# Designing a nanobody against a HigB family toxin

The target is a type II toxin-antitoxin system HigB family toxin from a Verrucomicrobiota bacterium.

Target sequence: MRIIKEKFLRDSAEQYPKAAKYLAAWVKTVRSAAWRNLTEVRAAYPSADMVQAASKKPVIVFNVCGNTYRLIVAMHFNRQTAYTLRFLTHAEYTKDTWKDEL

Starting nanobody, numbered sequentially along the chain: QVQLVETGGGLVQAGGSLRLSCATSGFTLSNSDDGWYRQAPGKERELVASIYDGVPPLYADSVKGRFTISRDNAKNTISLEMNSLKPDDTAVYYCNIIDIGNGLTDNWGQGTQVTVSS

Modelled complex:
């Protein structure tokens, strides 16, 4: 799949070095994947969860370093494209304010 | 208000060429994932090509090597150059923009008919 705003993940890895190894592996996995639905995403990432933003658009939430961080991604399977939207600490994620921005 | 207008469709013989153009207004292309879709009678709408600045264009396997997507940010124009056209390329072609800076909002044109005769 194409990854849009991949630089955002490199910047996130610089800000949060603990996530760097996970984010590098995530990029490699997604680039080589041809996922058609959430079921296929969950085959690779069992804890991935679909959440609806305030816009009613679905996003997929990945747990990073256990529950330390969350990676928020919109996946358009019909475009074979992943849009990297947010990288959040657990505290930022649980505030839910990011849903209002999406 | 974002508006998309497709032009350049028409009737062409197999092996011929067309260039589709999508004029955009009310939007700056620099932060968008832009594409061309097509829908043939009785089929689902399918991705033909997409373009995002700094990323290699994506093409459907059926059009690779024959079609070229391009974007001119200064002219707010997205283009699809179609070469070596086949009857199976007959469809309505739609321009699409995903506005990444505005909640991934989808914007669609009205479509332009492409008909390839044998």
């Amino acid at each position: 799949m194409r990854i849009i705003k991949e630089k955002f993940l490199r910047d996130s890895a610089e800000q949060y070095p603990k996530a760097a190894k996970y984010l590098a592996a995530w990029v490699k996995t997604v680039r080589s994947a041809a996922w058609r639905n959430l079921t296929e995403v969950r085959a690779a990432y069992p804890s991935a969860d679909m959440v609806q933003a305030a816009s009613k658009k679905p996003v997929i939430v990945f747990n990073v370093c256990g529950n330390t961080y969350r990676l928020i991604v919109a996946m358009h399977f019909n475009r074979q494209t992943a849009y990297t939207l947010r990288f959040l600490t657990h505290a930022e994620y649980t505030k839910d304010t990011w849903k209002d921005e999406l | 208000q974002v508006q998309l207008v497709e032009t350049g469709g028409g009737l062409v013989q197999a092996g011929g060429s067309l260039r589709l153009s999508c004029a955009t207004s009310g939007f700056t292309l620099s932060n968008s994932d832009d594409g061309w879709y097509r829908q043939a009678p009785g089929k689902e709408r399918e991705l033909v090509a997409s373009i995002y600045d700094g990323v290699p264009p994506l093409y459907a396997d059926s059009v690779k090597g024959r079609f070229t997507i391009s974007r001119d940010n200064a002219k707010n124009t997205i283009s699809l150059e179609m070469n070596s056209l086949k009857p199976d390329d007959t469809a309505v072609y739609y321009c699409n923009i995903i506005d990444i800076g505005n909640g991934l909002t989808d914007n669609w044109g009205q479509g332009t008919q492409v008909t390839v005769s044998s």

All structures and binding outcomes here are computed predictions, not measurements.

## 1. D33Q+L58I+N96H

Q: How does the binder respond to D33Q+L58I+N96H?

A: Predicted affinity falls sharply. In the starting design, CDR1 Asp33 forms salt bridges with the target's Arg2 and Arg79 and hydrogen-bonds to its Tyr83. CDR2 Leu58 rests against Arg2, and CDR3 Asn96 hydrogen-bonds to Arg79. The mutant cannot be placed reliably. Losing a negative charge between arginines is a plausible cause, but no substitution is isolated.

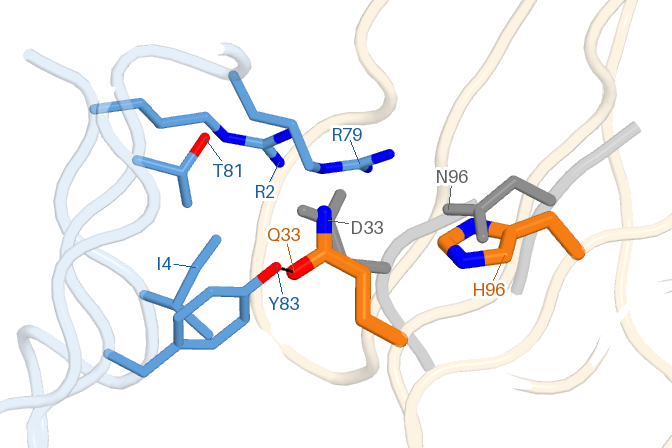
D33Q and N96H near the target's Arg2, Arg79 and Tyr83, with old side chains gray, new ones orange and target residues blue. Dashes in these pictures mark polar contacts in a single prediction; the description keeps to bonds found in a majority of the models.

## 2. D34Y

Q: What does D34Y do in CDR1?

A: It is expected to reduce affinity greatly. The binder's Asp34 only grazes the target's Arg79, yet the mutant has no dependable binding position. So light a contact does not explain the loss; perhaps the bulky ring distorts the loop carrying Asp33.

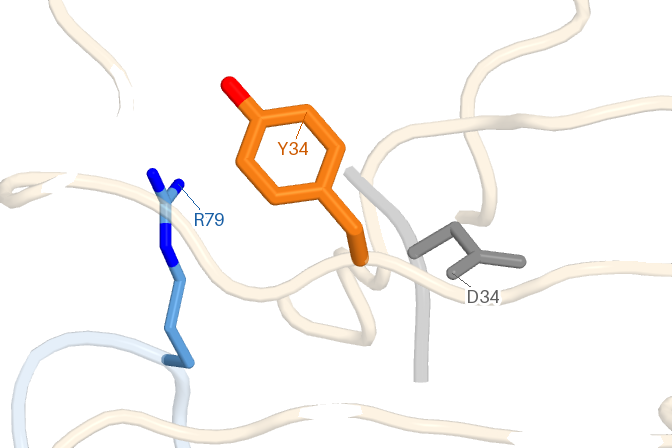
D34Y beside the target's Arg79.

## 3. I98S

Q: What follows from I98S in CDR3?

A: Predicted affinity falls. The binder's Ile98 lies against the target's Arg79, a helix residue, while the serine mutant's placement is uncertain. Arginine has a hydrocarbon stem, which a small polar serine probably covers less well.

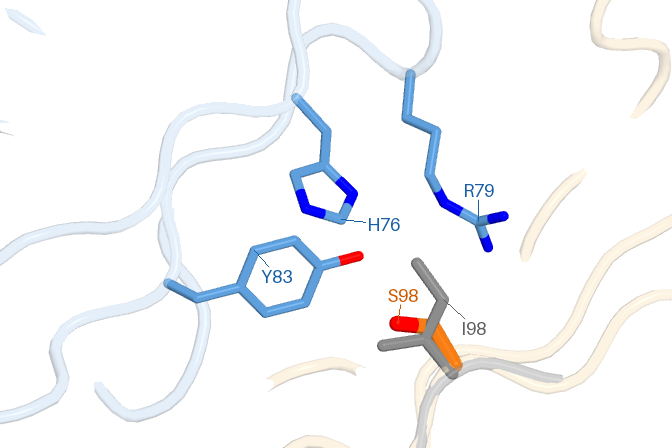
I98S laid onto the earlier pose, with the target's His76, Arg79 and Tyr83.

## 4. N31P+D33S+S50D

Q: How does N31P+D33S+S50D fare?

A: Predicted affinity drops steeply. Before the change, the binder's Asn31 brushes the target's Lys5, Asp33 pairs with Arg2 and Arg79, and CDR2 Ser50 hydrogen-bonds to Arg2. No reliable complex emerges afterward. The new aspartate apparently cannot replace the old one, though proline may also strain CDR1.

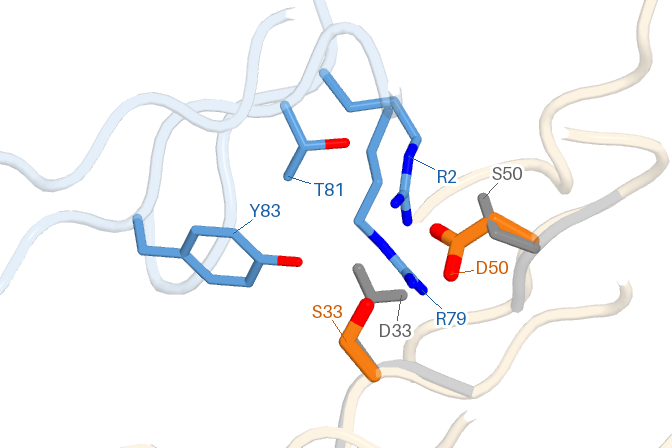
D33S and S50D laid onto the earlier pose, with the target's Arg2, Arg79 and Tyr83.

## 5. Y52I

Q: What happens with Y52I in CDR2?

A: This substitution is expected to reduce affinity. The binder's Tyr52 sits against Ile4 on a target strand, and the mutant has no trustworthy pose. Isoleucine is hydrophobic too, so the ring's breadth may be what matters.

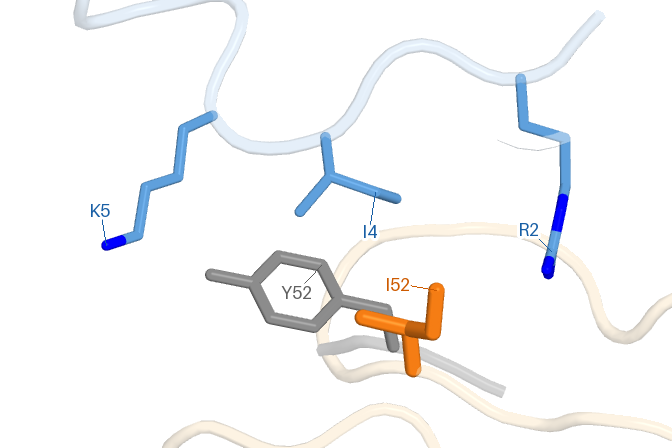
Y52I near the target's Arg2, Ile4 and Lys5.

## 6. P56K

Q: Does P56K in CDR2 make a difference?

A: Predicted affinity stays about the same. Proline and lysine alike only skim the target's Arg2, suggesting a position at the margin of the interface. The starting nanobody remains the best design so far.

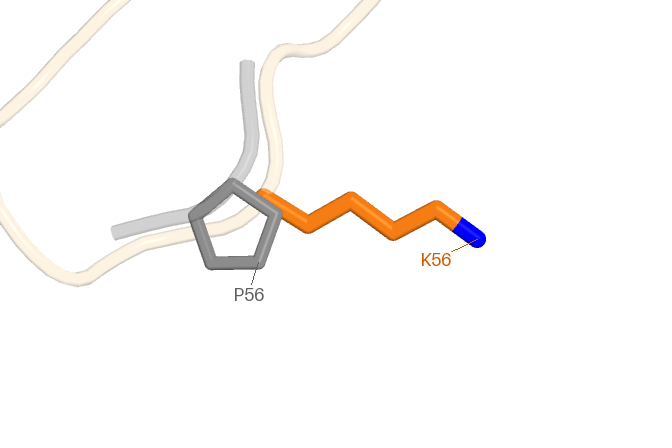
P56K, with no target residue close enough to be drawn.

## 7. D33S+G103Q+D106A

Q: What comes of D33S+G103Q+D106A?

A: A large fall in affinity is predicted. In the binder's CDR3, Gly103 hydrogen-bonds through its backbone to the target's Lys57, and Asp106 has no stable partner. The mutant's position is unresolved. Removing Asp33's salt bridges is again a likely contributor, though the effects cannot be separated.

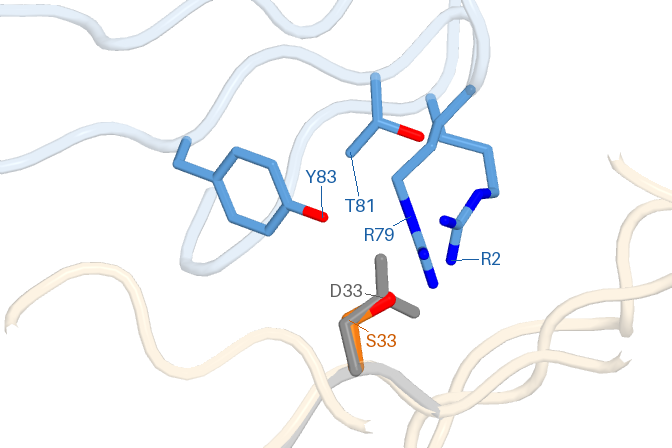
D33S laid onto the earlier pose, with the target's Arg2, Arg79 and Tyr83.

## 8. D33N+Y52R+I100L

Q: Where does D33N+Y52R+I100L leave the binder?

A: Its predicted affinity is far lower. The original Asp33, Tyr52 and CDR3 Ile100 engage the target's arginines, Ile4 and Tyr83 respectively, whereas the mutant cannot be positioned with confidence. Asparagine keeps aspartate's shape without its charge, and Arg52 adds positive charge near an already basic surface. Either could contribute, as could the leucine.

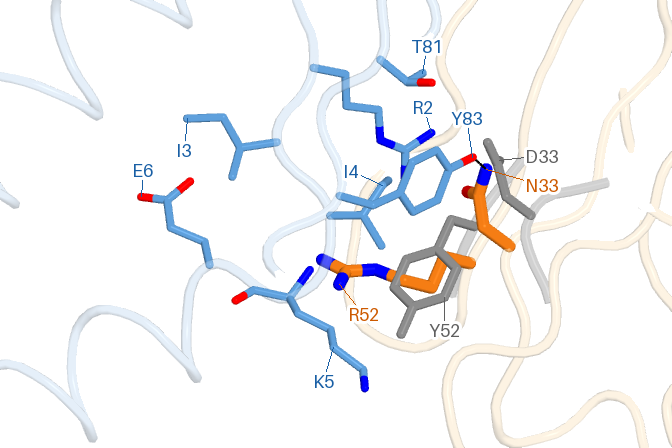
D33N and Y52R near the target's Arg2, Ile4, Lys5 and Tyr83.

## 9. N31Q+D33Q+L104I

Q: What is the effect of N31Q+D33Q+L104I?

A: It is expected to reduce affinity severely. The binder's Asn31 lies near the target's Lys5, while CDR3 Leu104 touches Tyr83 and makes a backbone hydrogen bond to Lys57. No dependable pose shows what replaces these contacts. Both substitutions are fairly conservative, so suspicion falls on the lost charge of Asp33.

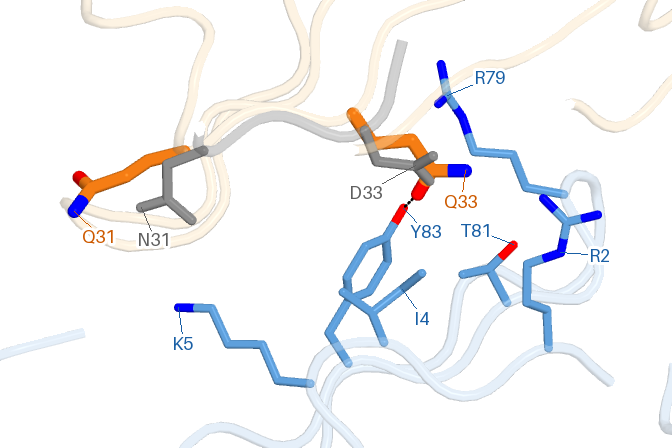
N31Q and D33Q near the target's Arg2, Lys5, Arg79 and Tyr83.

## 10. N31D

Q: What does N31D do in CDR1?

A: Predicted affinity rises. The binder's Asn31 merely brushes Lys5 in a target loop, but Asp31 forms a salt bridge with it. A side chain of nearly the same shape now carries a complementary charge, which likely explains the gain. This mutant becomes the best design so far.

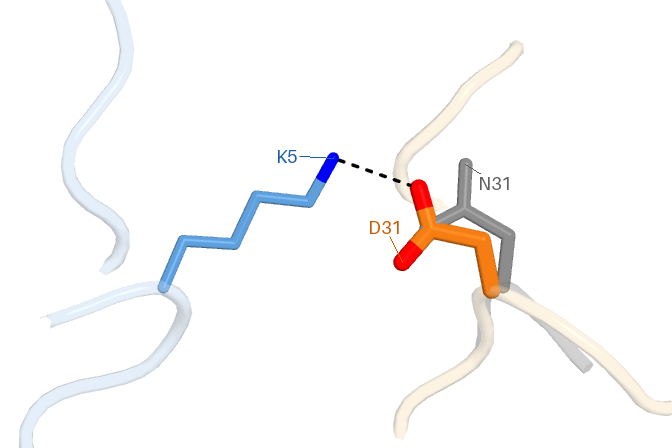
N31D beside the target's Lys5.

## 11. I100V

Q: How does I100V in CDR3 compare with the best design so far?

A: It is expected to enhance affinity. The binder's Ile100 leans on the target's Tyr83, while Val100 nestles against Ile4 and Lys5 as well. The binder's Ile98 also gains contact with Tyr83. The shorter side chain may let the loop settle closer. I100V is carried forward with N31D.

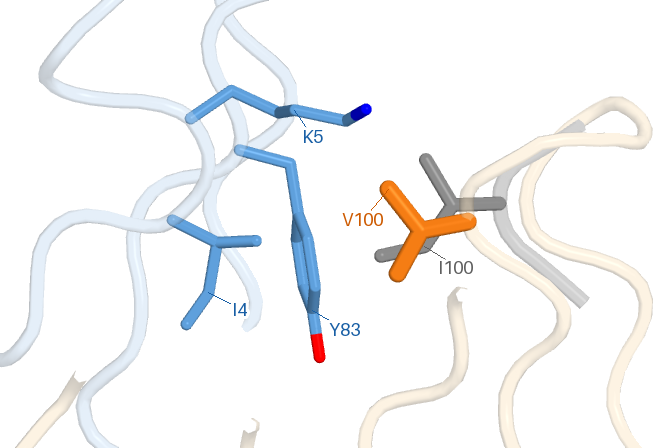
I100V among the target's Ile4, Lys5 and Tyr83.

## 12. N96W

Q: What results from N96W in CDR3?

A: Predicted affinity falls a long way. The binder's Trp96 presses against the target's Arg79 but loses the hydrogen bond Asn96 made. Arg79 also loses its backbone hydrogen bond with the binder's Asp33 and its contact with framework Leu47. The large ring probably disturbs the site holding this arginine.

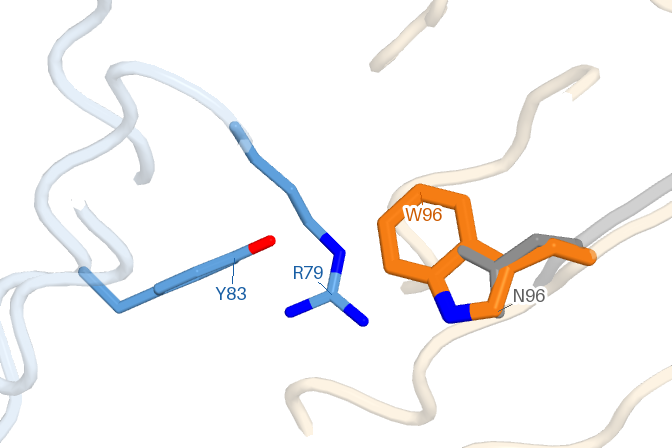
N96W near the target's Arg79 and Tyr83.

## 13. D34P+L58N+G103R

Q: How does D34P+L58N+G103R turn out?

A: The mutant is expected to reduce affinity markedly. The binder's Asp34, Leu58 and Gly103 meet the target's Arg79, Arg2 and Lys57 respectively, but the new complex is too uncertain to interpret. Given the D34Y result, proline may be upsetting CDR1, although this mutant cannot establish that.

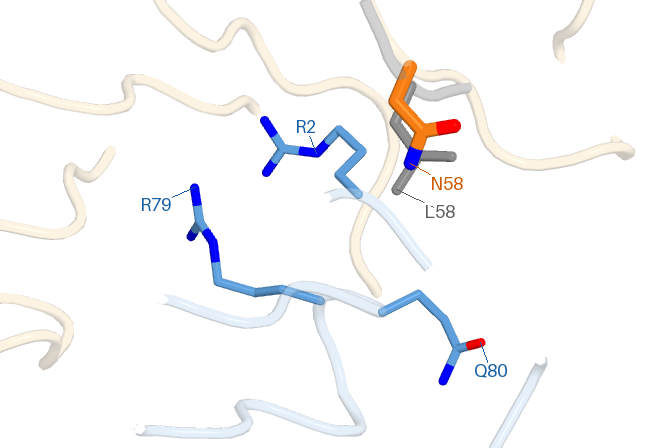
L58N laid onto the earlier pose, with the target's Arg2, Arg79 and Gln80.

## 14. G103R

Q: What does G103R do alone?

A: Predicted affinity is essentially unchanged. The binder gives up Gly103's backbone hydrogen bond to the target's Lys57. Arg103 instead hydrogen-bonds to the backbone of the target's Asp100 and Glu101 and lies against Glu101 and Leu102. Gains and losses may cancel, and the substitution is not kept.

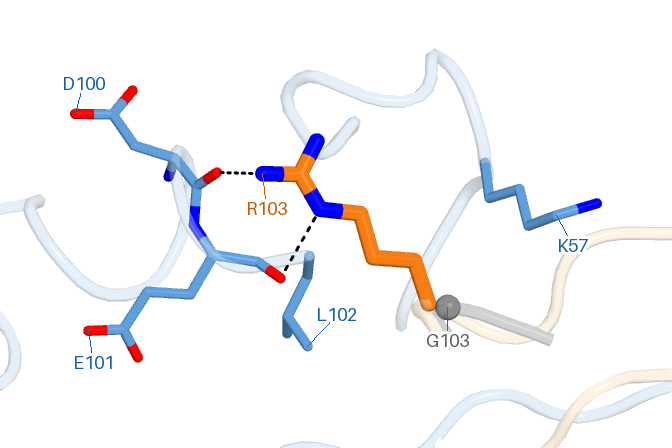
G103R with the target's Lys57, Asp100, Glu101 and Leu102.

## 15. G101A

Q: Does G101A in CDR3 matter?

A: Predicted affinity holds about level. Neither glycine nor alanine at this binder position keeps a steady contact with the target, so the added methyl group seems to have little to do. Gly101 stays.

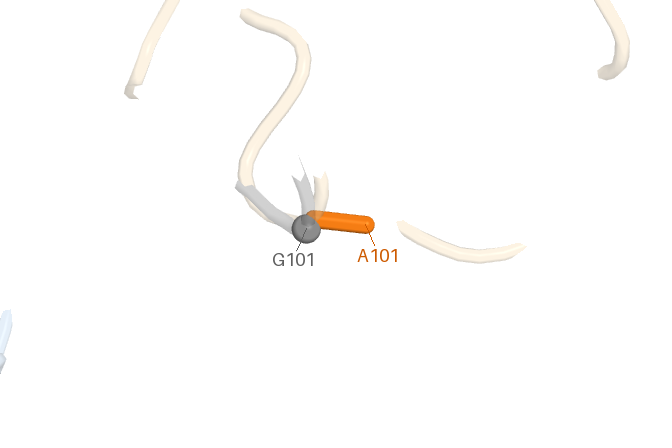
G101A, with no target residue close enough to be drawn.

## 16. L58N+G103R+D106E

Q: What happens with L58N+G103R+D106E?

A: Predicted affinity rises, and all three substitutions are carried forward. The binder's Asn58 keeps leucine's contact with the target's Arg2. Arg103 again trades Lys57 for the target's Asp100 and Glu101 backbone and Leu102. Glu106, longer than the unpartnered aspartate, hydrogen-bonds to His76 on a target strand.

That bond may help, but no mutant isolates it. Since L58N and G103R are tolerated here, D34P becomes the likelier cause of the loss in mutant 13.

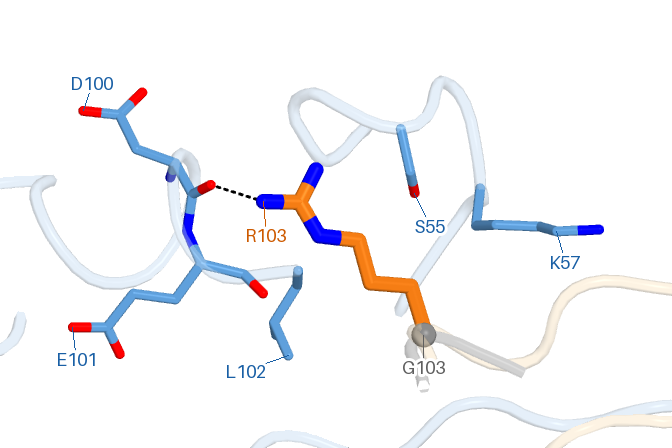
G103R with the target's Lys57, Asp100, Glu101 and Leu102.

## 17. Y52N

Q: How does Y52N in CDR2 fare?

A: It is expected to reduce affinity. The binder's Asn52 still touches the target's Ile4, and its Val55 gains contact with Arg2, but Arg103 loses its hydrogen bond to the target's Glu101 backbone. Together with Y52I, this suggests that smaller side chains cover Ile4 less well than the ring.

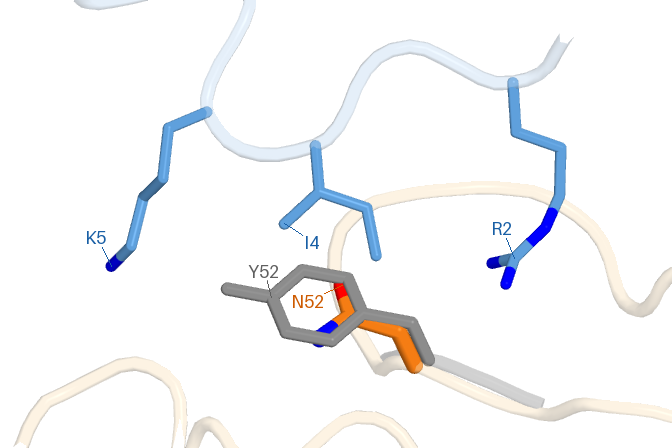
Y52N near the target's Arg2, Ile4 and Lys5.

## What this target wants

The best design overall is mutant 16, carrying N31D+L58N+I100V+G103R+D106E. Its predicted affinity is far above the starting nanobody's, and its modelled interface has moderate confidence.

Final sequence: QVQLVETGGGLVQAGGSLRLSCATSGFTLSDSDDGWYRQAPGKERELVASIYDGVPPNYADSVKGRFTISRDNAKNTISLEMNSLKPDDTAVYYCNIIDVGNRLTENWGQGTQVTVSS

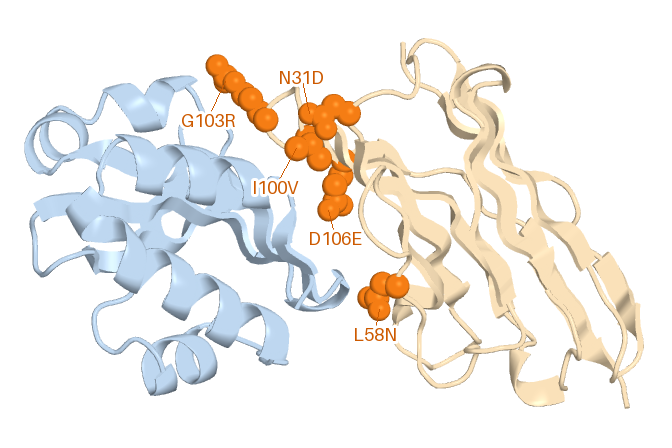
The final complex, with the target pale blue, the binder pale orange and side chains that differ from the start as orange spheres.

The predictions favor acidic CDR1 side chains facing the target's basic residues: Asp31 for Lys5, and Asp33 for Arg2 and Arg79. Every mutant lacking Asp33 has much lower predicted affinity, though each has other substitutions too. Around the target's Arg79, the binder's Tyr37 and compact Asn96 supply hydrogen bonds, while Leu47 and Ile98 supply hydrophobic cover. The binder's Ser50 and Asn58 flank Arg2.

On the target's strands, the predictions favor the binder's aromatic Tyr52 against Ile4 and a small, branched Val100 between Ile4 and Tyr83, with Leu104 covering Tyr83 and Leu85. The binder's long, polar Arg103 and Glu106 reach the target's C-terminal backbone and His76, but their benefit is predicted only in combination with Asn58.

The predictions argue against neutralizing the binder's Asp33, putting tyrosine or probably proline at 34, shrinking Tyr52, adding bulk at 96, or making 98 small and polar. The substitutions tried at binder positions 56 and 101 make little predicted difference.